The target is holo-[acyl-carrier-protein] synthase.

Target sequence: MILGVGTDIVYIPRISNLWKKFGIKFLTRVFNQKEIEDSYKYTNFDAQVRHFAKRFAAKEAYVKALGTGFGQSIKMSDIVILNNPYGKPQITVSNSNPIHKIELSISDEKDYAIAFIVIYNANIKL

Starting binder: MTKFEEGAAKAKKMNLKQLYEYAEAIQRQLDIYENSILSKEQAEIDEMLKDLLVFVVIEIVRARN

The predicted pose of the binder on its target:
Amino acid sequence: MILGVGTDIVYIPRISNLWKKFGIKFLTRVFNQKEIEDSYKYTNFDAQVRHFAKRFAAKEAYVKALGTGFGQSIKMSDIVILNNPYGKPQITVSNSNPIHKIELSISDEKDYAIAFIVIYNANIKL
Amino acid sequence: MTKFEEGAAKAKKMNLKQLYEYAEAIQRQLDIYENSILSKEQAEIDEMLKDLLVFVVIEIVRARN
Repeated sequence: MILGVGTDIVYIPRISNLWKKFGIKFLTRVFNQKEIEDSYKYTNFDAQVRHFAKRFAAKEAYVKALGTGFGQSIKMSDIVILNNPYGKPQITVSNSNPIHKIELSISDEKDYAIAFIVIYNANIKL
Repeated sequence: MTKFEEGAAKAKKMNLKQLYEYAEAIQRQLDIYENSILSKEQAEIDEMLKDLLVFVVIEIVRARN
């Protein structure tokens, strides 16, 4: 049973402008340390910005799918998006309900990143 | 209303230029606190400002061009 869906579109230059203006403090407030360290695999700034923009979109899409906002109960950095060994992006959320399954898709094109989240029940009998 | 709720409501009414200025002001206060030994009250304000800064950053990303 689908419990929620969410989507978000991020204007990628908005992420680069924030990063240029606030430096590492922007990254540490929004992204998990694992996501920051994962970005080091990219050799240029534009690729790193796209890495962060896609994950920002994914975090927003997840919160929209829950029907809750960001705040003191759910922090952006507690929502972690990393690739599995096969290169597929995976989402992990601290304190999520264990029966909730989360599916994520991410794309980027030109100046935009988009993410899509479906939250559904696991182990539902037919 | 809490201090966070007042700040968040204020940010909702801002344009992009105002949002960047607001984020800068919050960051300046966080920088001051980072270099200080904080009282209990100041530590609570520090945590609120960190949460508010993230809220303002989200508003910046959502703002239309």

All structures and outcomes here were computed, and none was measured.

The first variant carried Asp31→Thr in the binder's second helix, where the aspartate had formed a salt bridge with the target's Lys25. Its affinity was estimated to be lower than that of the starting design, which remained the incumbent, or best design so far. Threonine only grazed Lys25, and losing the charge pair probably accounted for the drop.

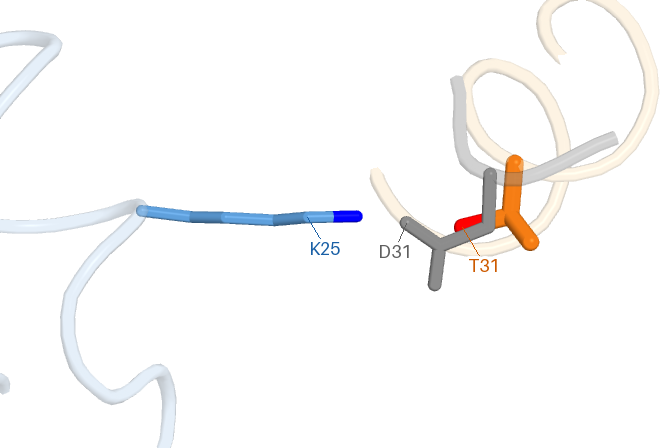
Asp31→Thr beside the target's Lys25, with the old side chain in gray, the new one in orange and the target in blue. Here and below, any dashes link polar atoms that lie close in one sampled model; the description keeps to bonds found in a majority of the models.

Ala23→Ile enlarged a residue on the same helix that rested against the target's Phe22. This was predicted to impair binding severely. No reliable pose emerged, so the reason is an inference: a branched side chain may not fit where a methyl group sat against the ring.

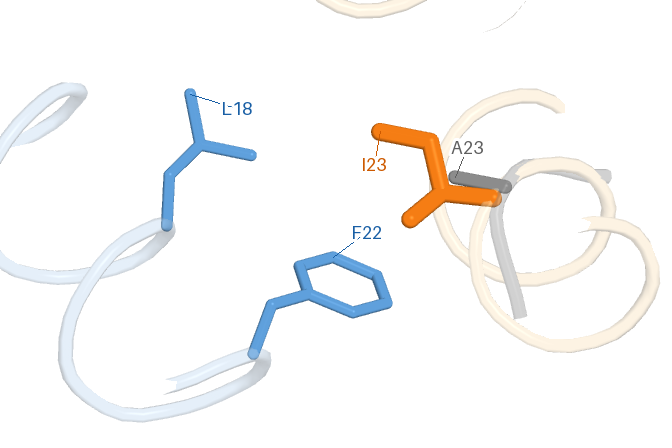
Ala23→Ile laid onto the incumbent's pose, with the target's Leu18 and Phe22.

In the binder's third helix, Val54→Tyr replaced a side chain that leaned on the target's Arg29. The mutation was predicted to be detrimental. Tyrosine kept that contact, hydrogen-bonded to the Arg29 backbone and reached the target's Lys75, so the contacts did not explain the loss.

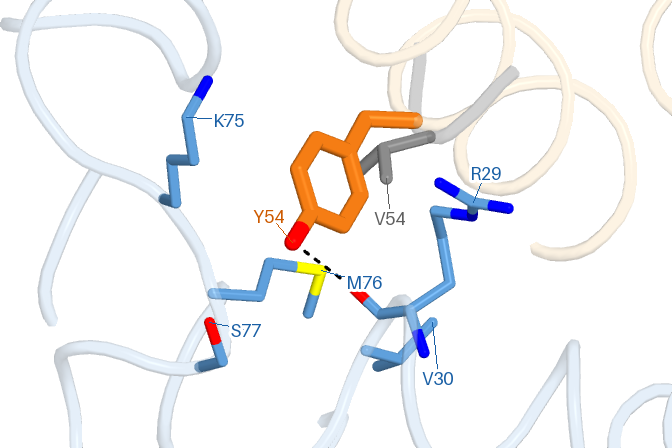
Val54→Tyr with the target's Arg29, Lys75 and Met76.

Ile60→Glu put a charge where isoleucine had lain against the target's Arg14 and Leu18, with a backbone hydrogen bond to Arg14. The resulting binder was expected to grip far less firmly than the incumbent. Glutamate found no stable contact, and the binder took a different pose. The hydrocarbon of isoleucine had likely helped anchor this end of the helix.

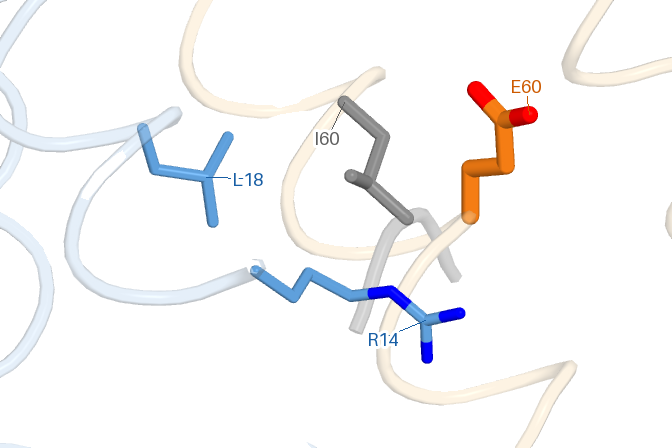
Ile60→Glu with the target's Arg14 and Leu18.

Arg62→His exchanged a residue that formed a salt bridge with the target's Glu60. With it in place, the binder was predicted to outperform the incumbent, and the mutation was carried forward. Histidine sat against the target's Asp8 and Glu60 and hydrogen-bonded to Asp8, suggesting that a compact polar ring suited this acidic spot better than a long, flexible cation. Elsewhere, the binder's Val54 reached the target's Met76, while the binder's Lys50 came near the target's similarly charged Arg29.

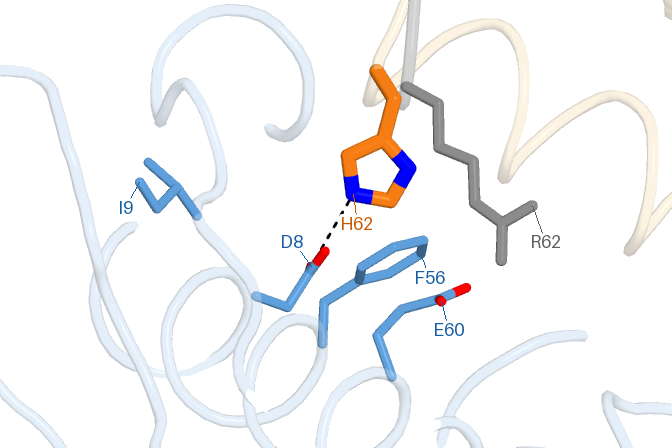
Arg62→His with the target's Asp8, Ile9, Phe56 and Glu60.

Leu53→Gln altered a residue that now only brushed the target's Arg29. Estimated affinity was close to that of the incumbent, so leucine stayed. Glutamine made a hydrogen bond to Arg29, which may merely have replaced bonds that both groups could make with water.

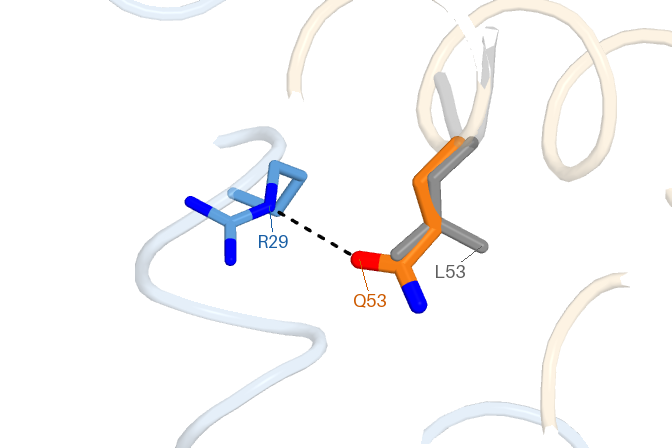
Leu53→Gln beside the target's Arg29.

Val57→Phe introduced a ring where valine had touched the target's Phe26 and Phe56. It was predicted to improve binding, and this variant became the incumbent. Phenylalanine gave up Phe56 but spanned the target's Leu18, Phe22, Phe26, Arg29 and Val30. It seemed to fill a largely hydrophobic patch that valine was too short to cover.

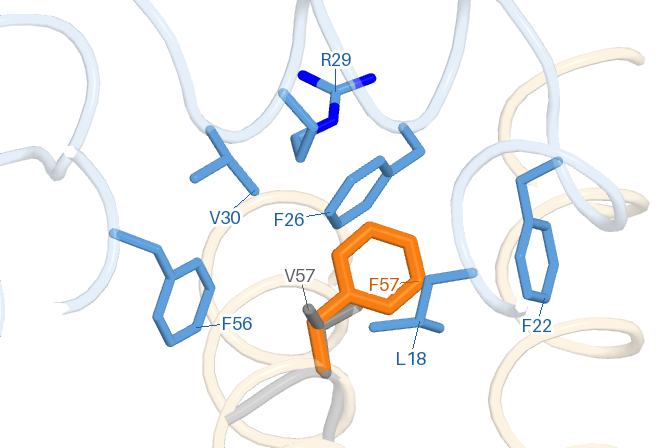
Val57→Phe among the target's Leu18, Phe22, Phe26, Arg29, Val30 and Phe56.

Ala63→Met lengthened a loop residue that had only glancing contact with the target's Arg14. It was predicted to be neutral and was not kept. The methionine made a backbone hydrogen bond to Arg14, as alanine had in the starting design, so the longer side chain apparently added little.

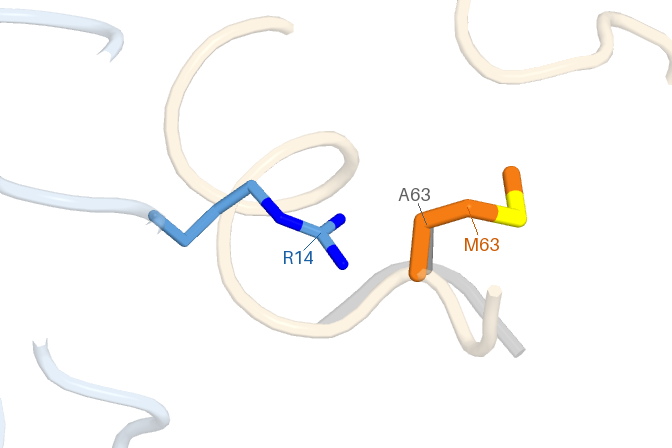
Ala63→Met beside the target's Arg14.

Val54→Met changed the valine that by now touched the target's Arg29 and Met76. This binder was expected to grip about as firmly as the incumbent, and valine stayed. Methionine added the target's Phe70, Gly71 and Lys75, and the binder's Phe4 and Asp51 met the target's Gln72, while the binder's Ile58 left the target's Glu60. The cost of ordering a flexible side chain may have offset the wider contact.

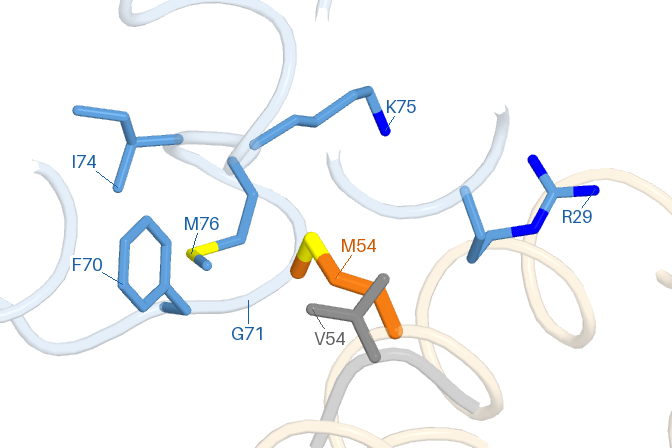
Val54→Met with the target's Arg29, Phe70, Gly71, Lys75 and Met76.

Phe57→Ser put a small polar residue in place of the ring lying across the target's Leu18, Phe22, Phe26, Arg29 and Val30. In the prediction, it underperformed the incumbent by a wide margin. Serine scarcely reached Leu18 and Phe22, and the binder's Tyr20 also lost touch with Leu18. Serine, valine and phenylalanine thus ranked in order of increasing nonpolar surface, which was probably what mattered here.

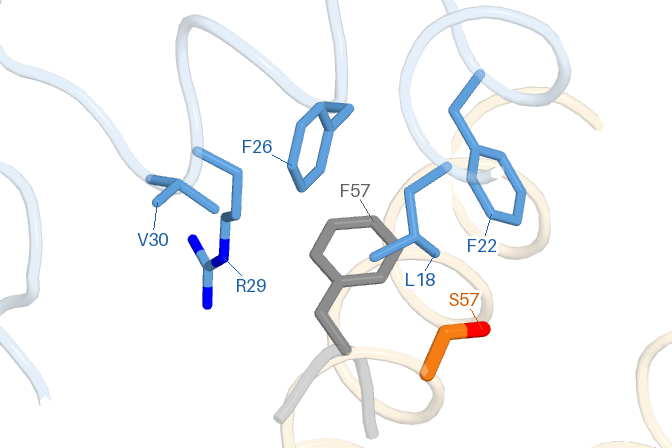
Phe57→Ser among the target's Leu18, Phe22, Phe26, Arg29 and Val30.

Back on the second helix, Glu24→Asp shortened a side chain that lay against the target's Lys21 and Phe22 and formed a salt bridge with the lysine. Estimated affinity was near the incumbent's, and glutamate was retained. Aspartate kept only Phe22, while the binder's Ile58 picked up the target's Phe56. This particular salt bridge appeared dispensable.

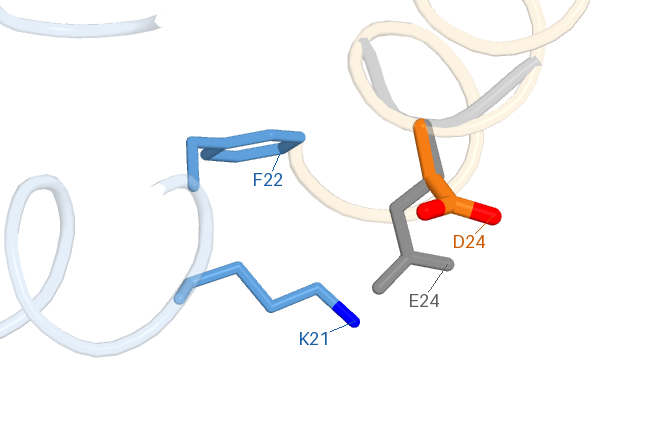
Glu24→Asp with the target's Lys21 and Phe22.

Ala23→Tyr placed an aromatic ring where alanine met the target's Phe22. It was expected to weaken binding greatly. As with isoleucine, the binder could not be placed with confidence. Two differently shaped replacements faring so poorly suggested that there was simply too little room.

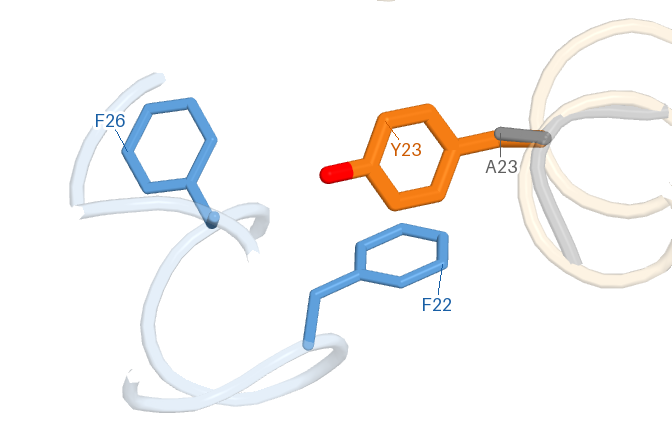
Ala23→Tyr laid onto the incumbent's pose, with the target's Phe22 and Phe26.

Glu24→Leu swapped the acid beside the target's Lys21 and Phe22 for a hydrophobic residue. It was predicted to be strongly detrimental, and it left no trustworthy pose to inspect. Since aspartate had been tolerated without the salt bridge, the position may need negative charge or polarity more than that specific pairing.

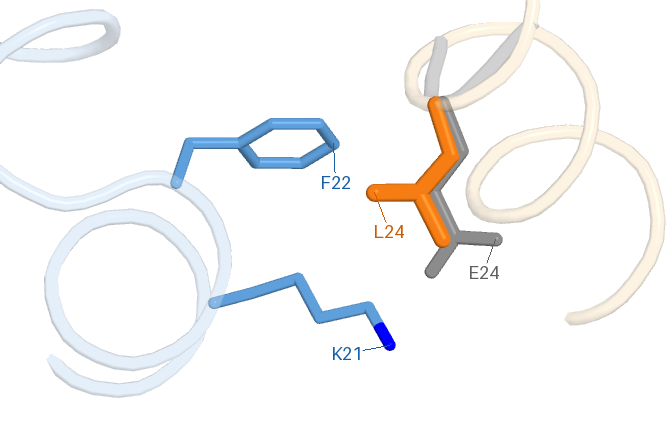
Glu24→Leu laid onto the incumbent's pose, with the target's Lys21 and Phe22.

Lys40→Glu reversed a charge on the third helix that had no lasting contact with the target. The modelled grip was about as firm as before, and the incumbent stood. Glutamate found no partner either, so the position was probably too remote to matter.

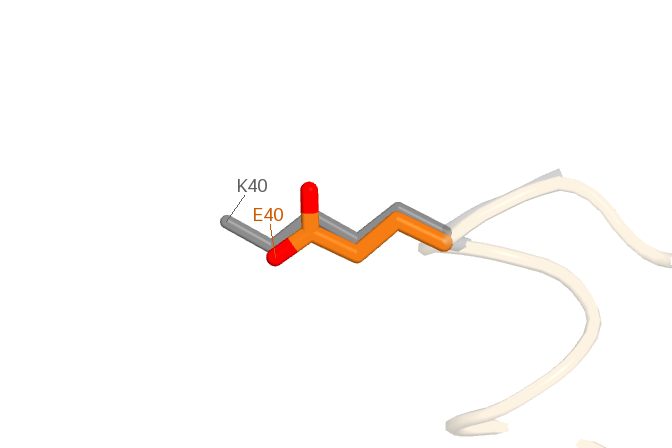
Lys40→Glu, with no target residue close enough to draw.

Val61→Glu brought an acid to where valine nestled among the target's Val10, Arg14, Ile15 and Phe56. This binder was predicted to fall far short of the incumbent. Glutamate hydrogen-bonded to the backbone of the target's Tyr11, but it lost Ile15 and sat near the target's Asp8 and Glu60, which likely repelled it. The binder's His62 also lost Asp8 and traded its packing against Glu60 for a hydrogen bond.

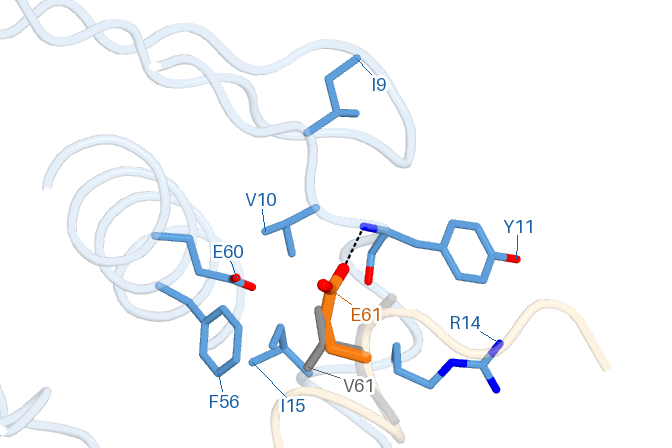
Val61→Glu with the target's Val10, Tyr11, Arg14, Ile15, Phe56 and Glu60.

Val61→His put a polar ring into that same, mostly hydrophobic site. Its affinity was estimated to be lower than the incumbent's. Histidine kept the target's Val10 and Phe56 but not Arg14 or Ile15. It hydrogen-bonded to the target's Asp8, while the binder's His62 lost its hold on both Asp8 and Glu60. Both replacements for valine therefore seemed to sacrifice nonpolar contact and disturb the residue next door.

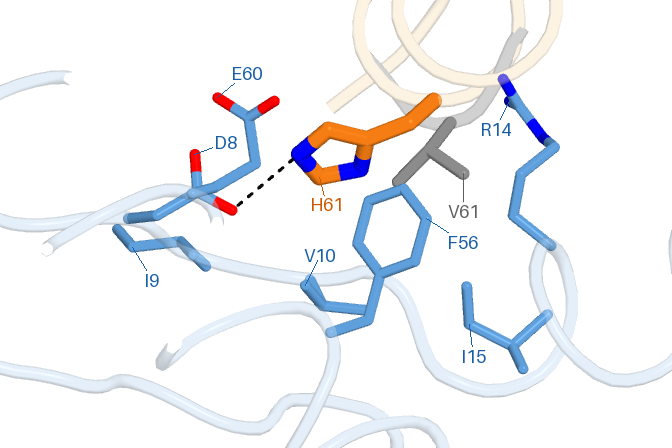
Val61→His with the target's Asp8, Val10, Arg14, Ile15, Phe56 and Glu60.

Tyr20→Leu replaced a second-helix ring that rested on the target's Leu18 and Phe22. It made little difference to predicted binding, and tyrosine stayed. Leucine touched the target's Lys21 instead, and the binder's Ile58 gained the target's Phe56, which may have made up for the lost contacts.

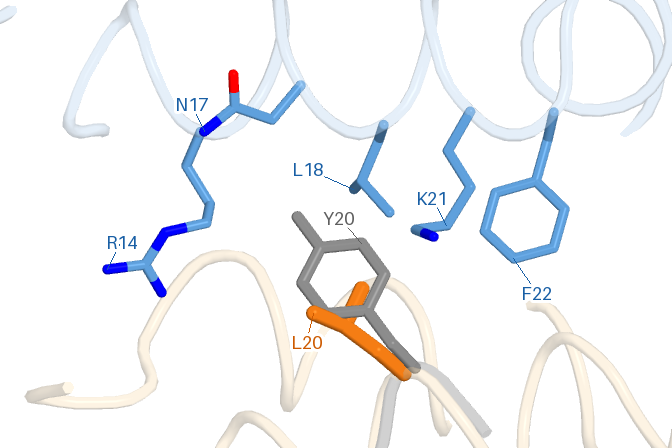
Tyr20→Leu with the target's Leu18, Lys21 and Phe22.

The best design overall carried Arg62→His and Val57→Phe. It was predicted to bind far better than the starting design, and its interface was modelled with confidence.

Final binder: MTKFEEGAAKAKKMNLKQLYEYAEAIQRQLDIYENSILSKEQAEIDEMLKDLLVFVFIEIVHARN

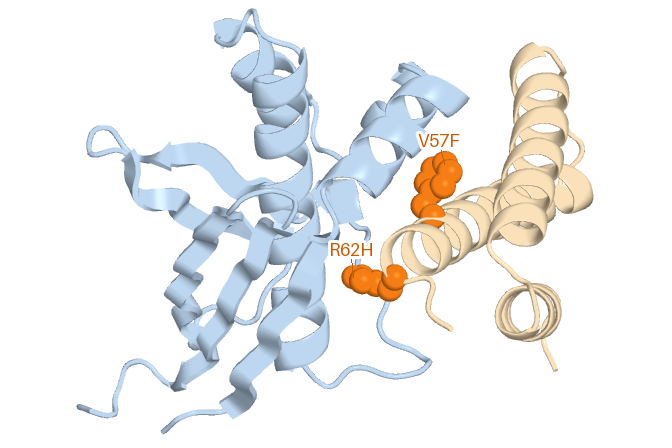
The final complex, with the target in pale blue, the binder in pale orange and the side chains from Val57→Phe and Arg62→His as orange spheres.

For this target, the predictions favor a hydrophobic face on the binder's third helix. That means a large aromatic residue at position 57 to cover the patch around the target's Phe22 and Phe26, isoleucine at 60 against the target's Arg14 and Leu18, and a compact nonpolar residue such as valine at 61. Beside these, they prefer histidine to arginine at 62, facing the target's Asp8 and Glu60. On the second helix, they favor a small residue at 23, an acid of either length at 24, and aspartate at 31 to pair with the target's Lys25.

Binder positions 20, 40, 53 and 63 each tolerated the one alternative tried, and 54 accepted methionine as readily as valine. The predictions argue against bulk at 23, leucine at 24, threonine at 31 and tyrosine at 54, and against polar or acidic side chains at 57, 60 and 61, even when they offer a new hydrogen bond.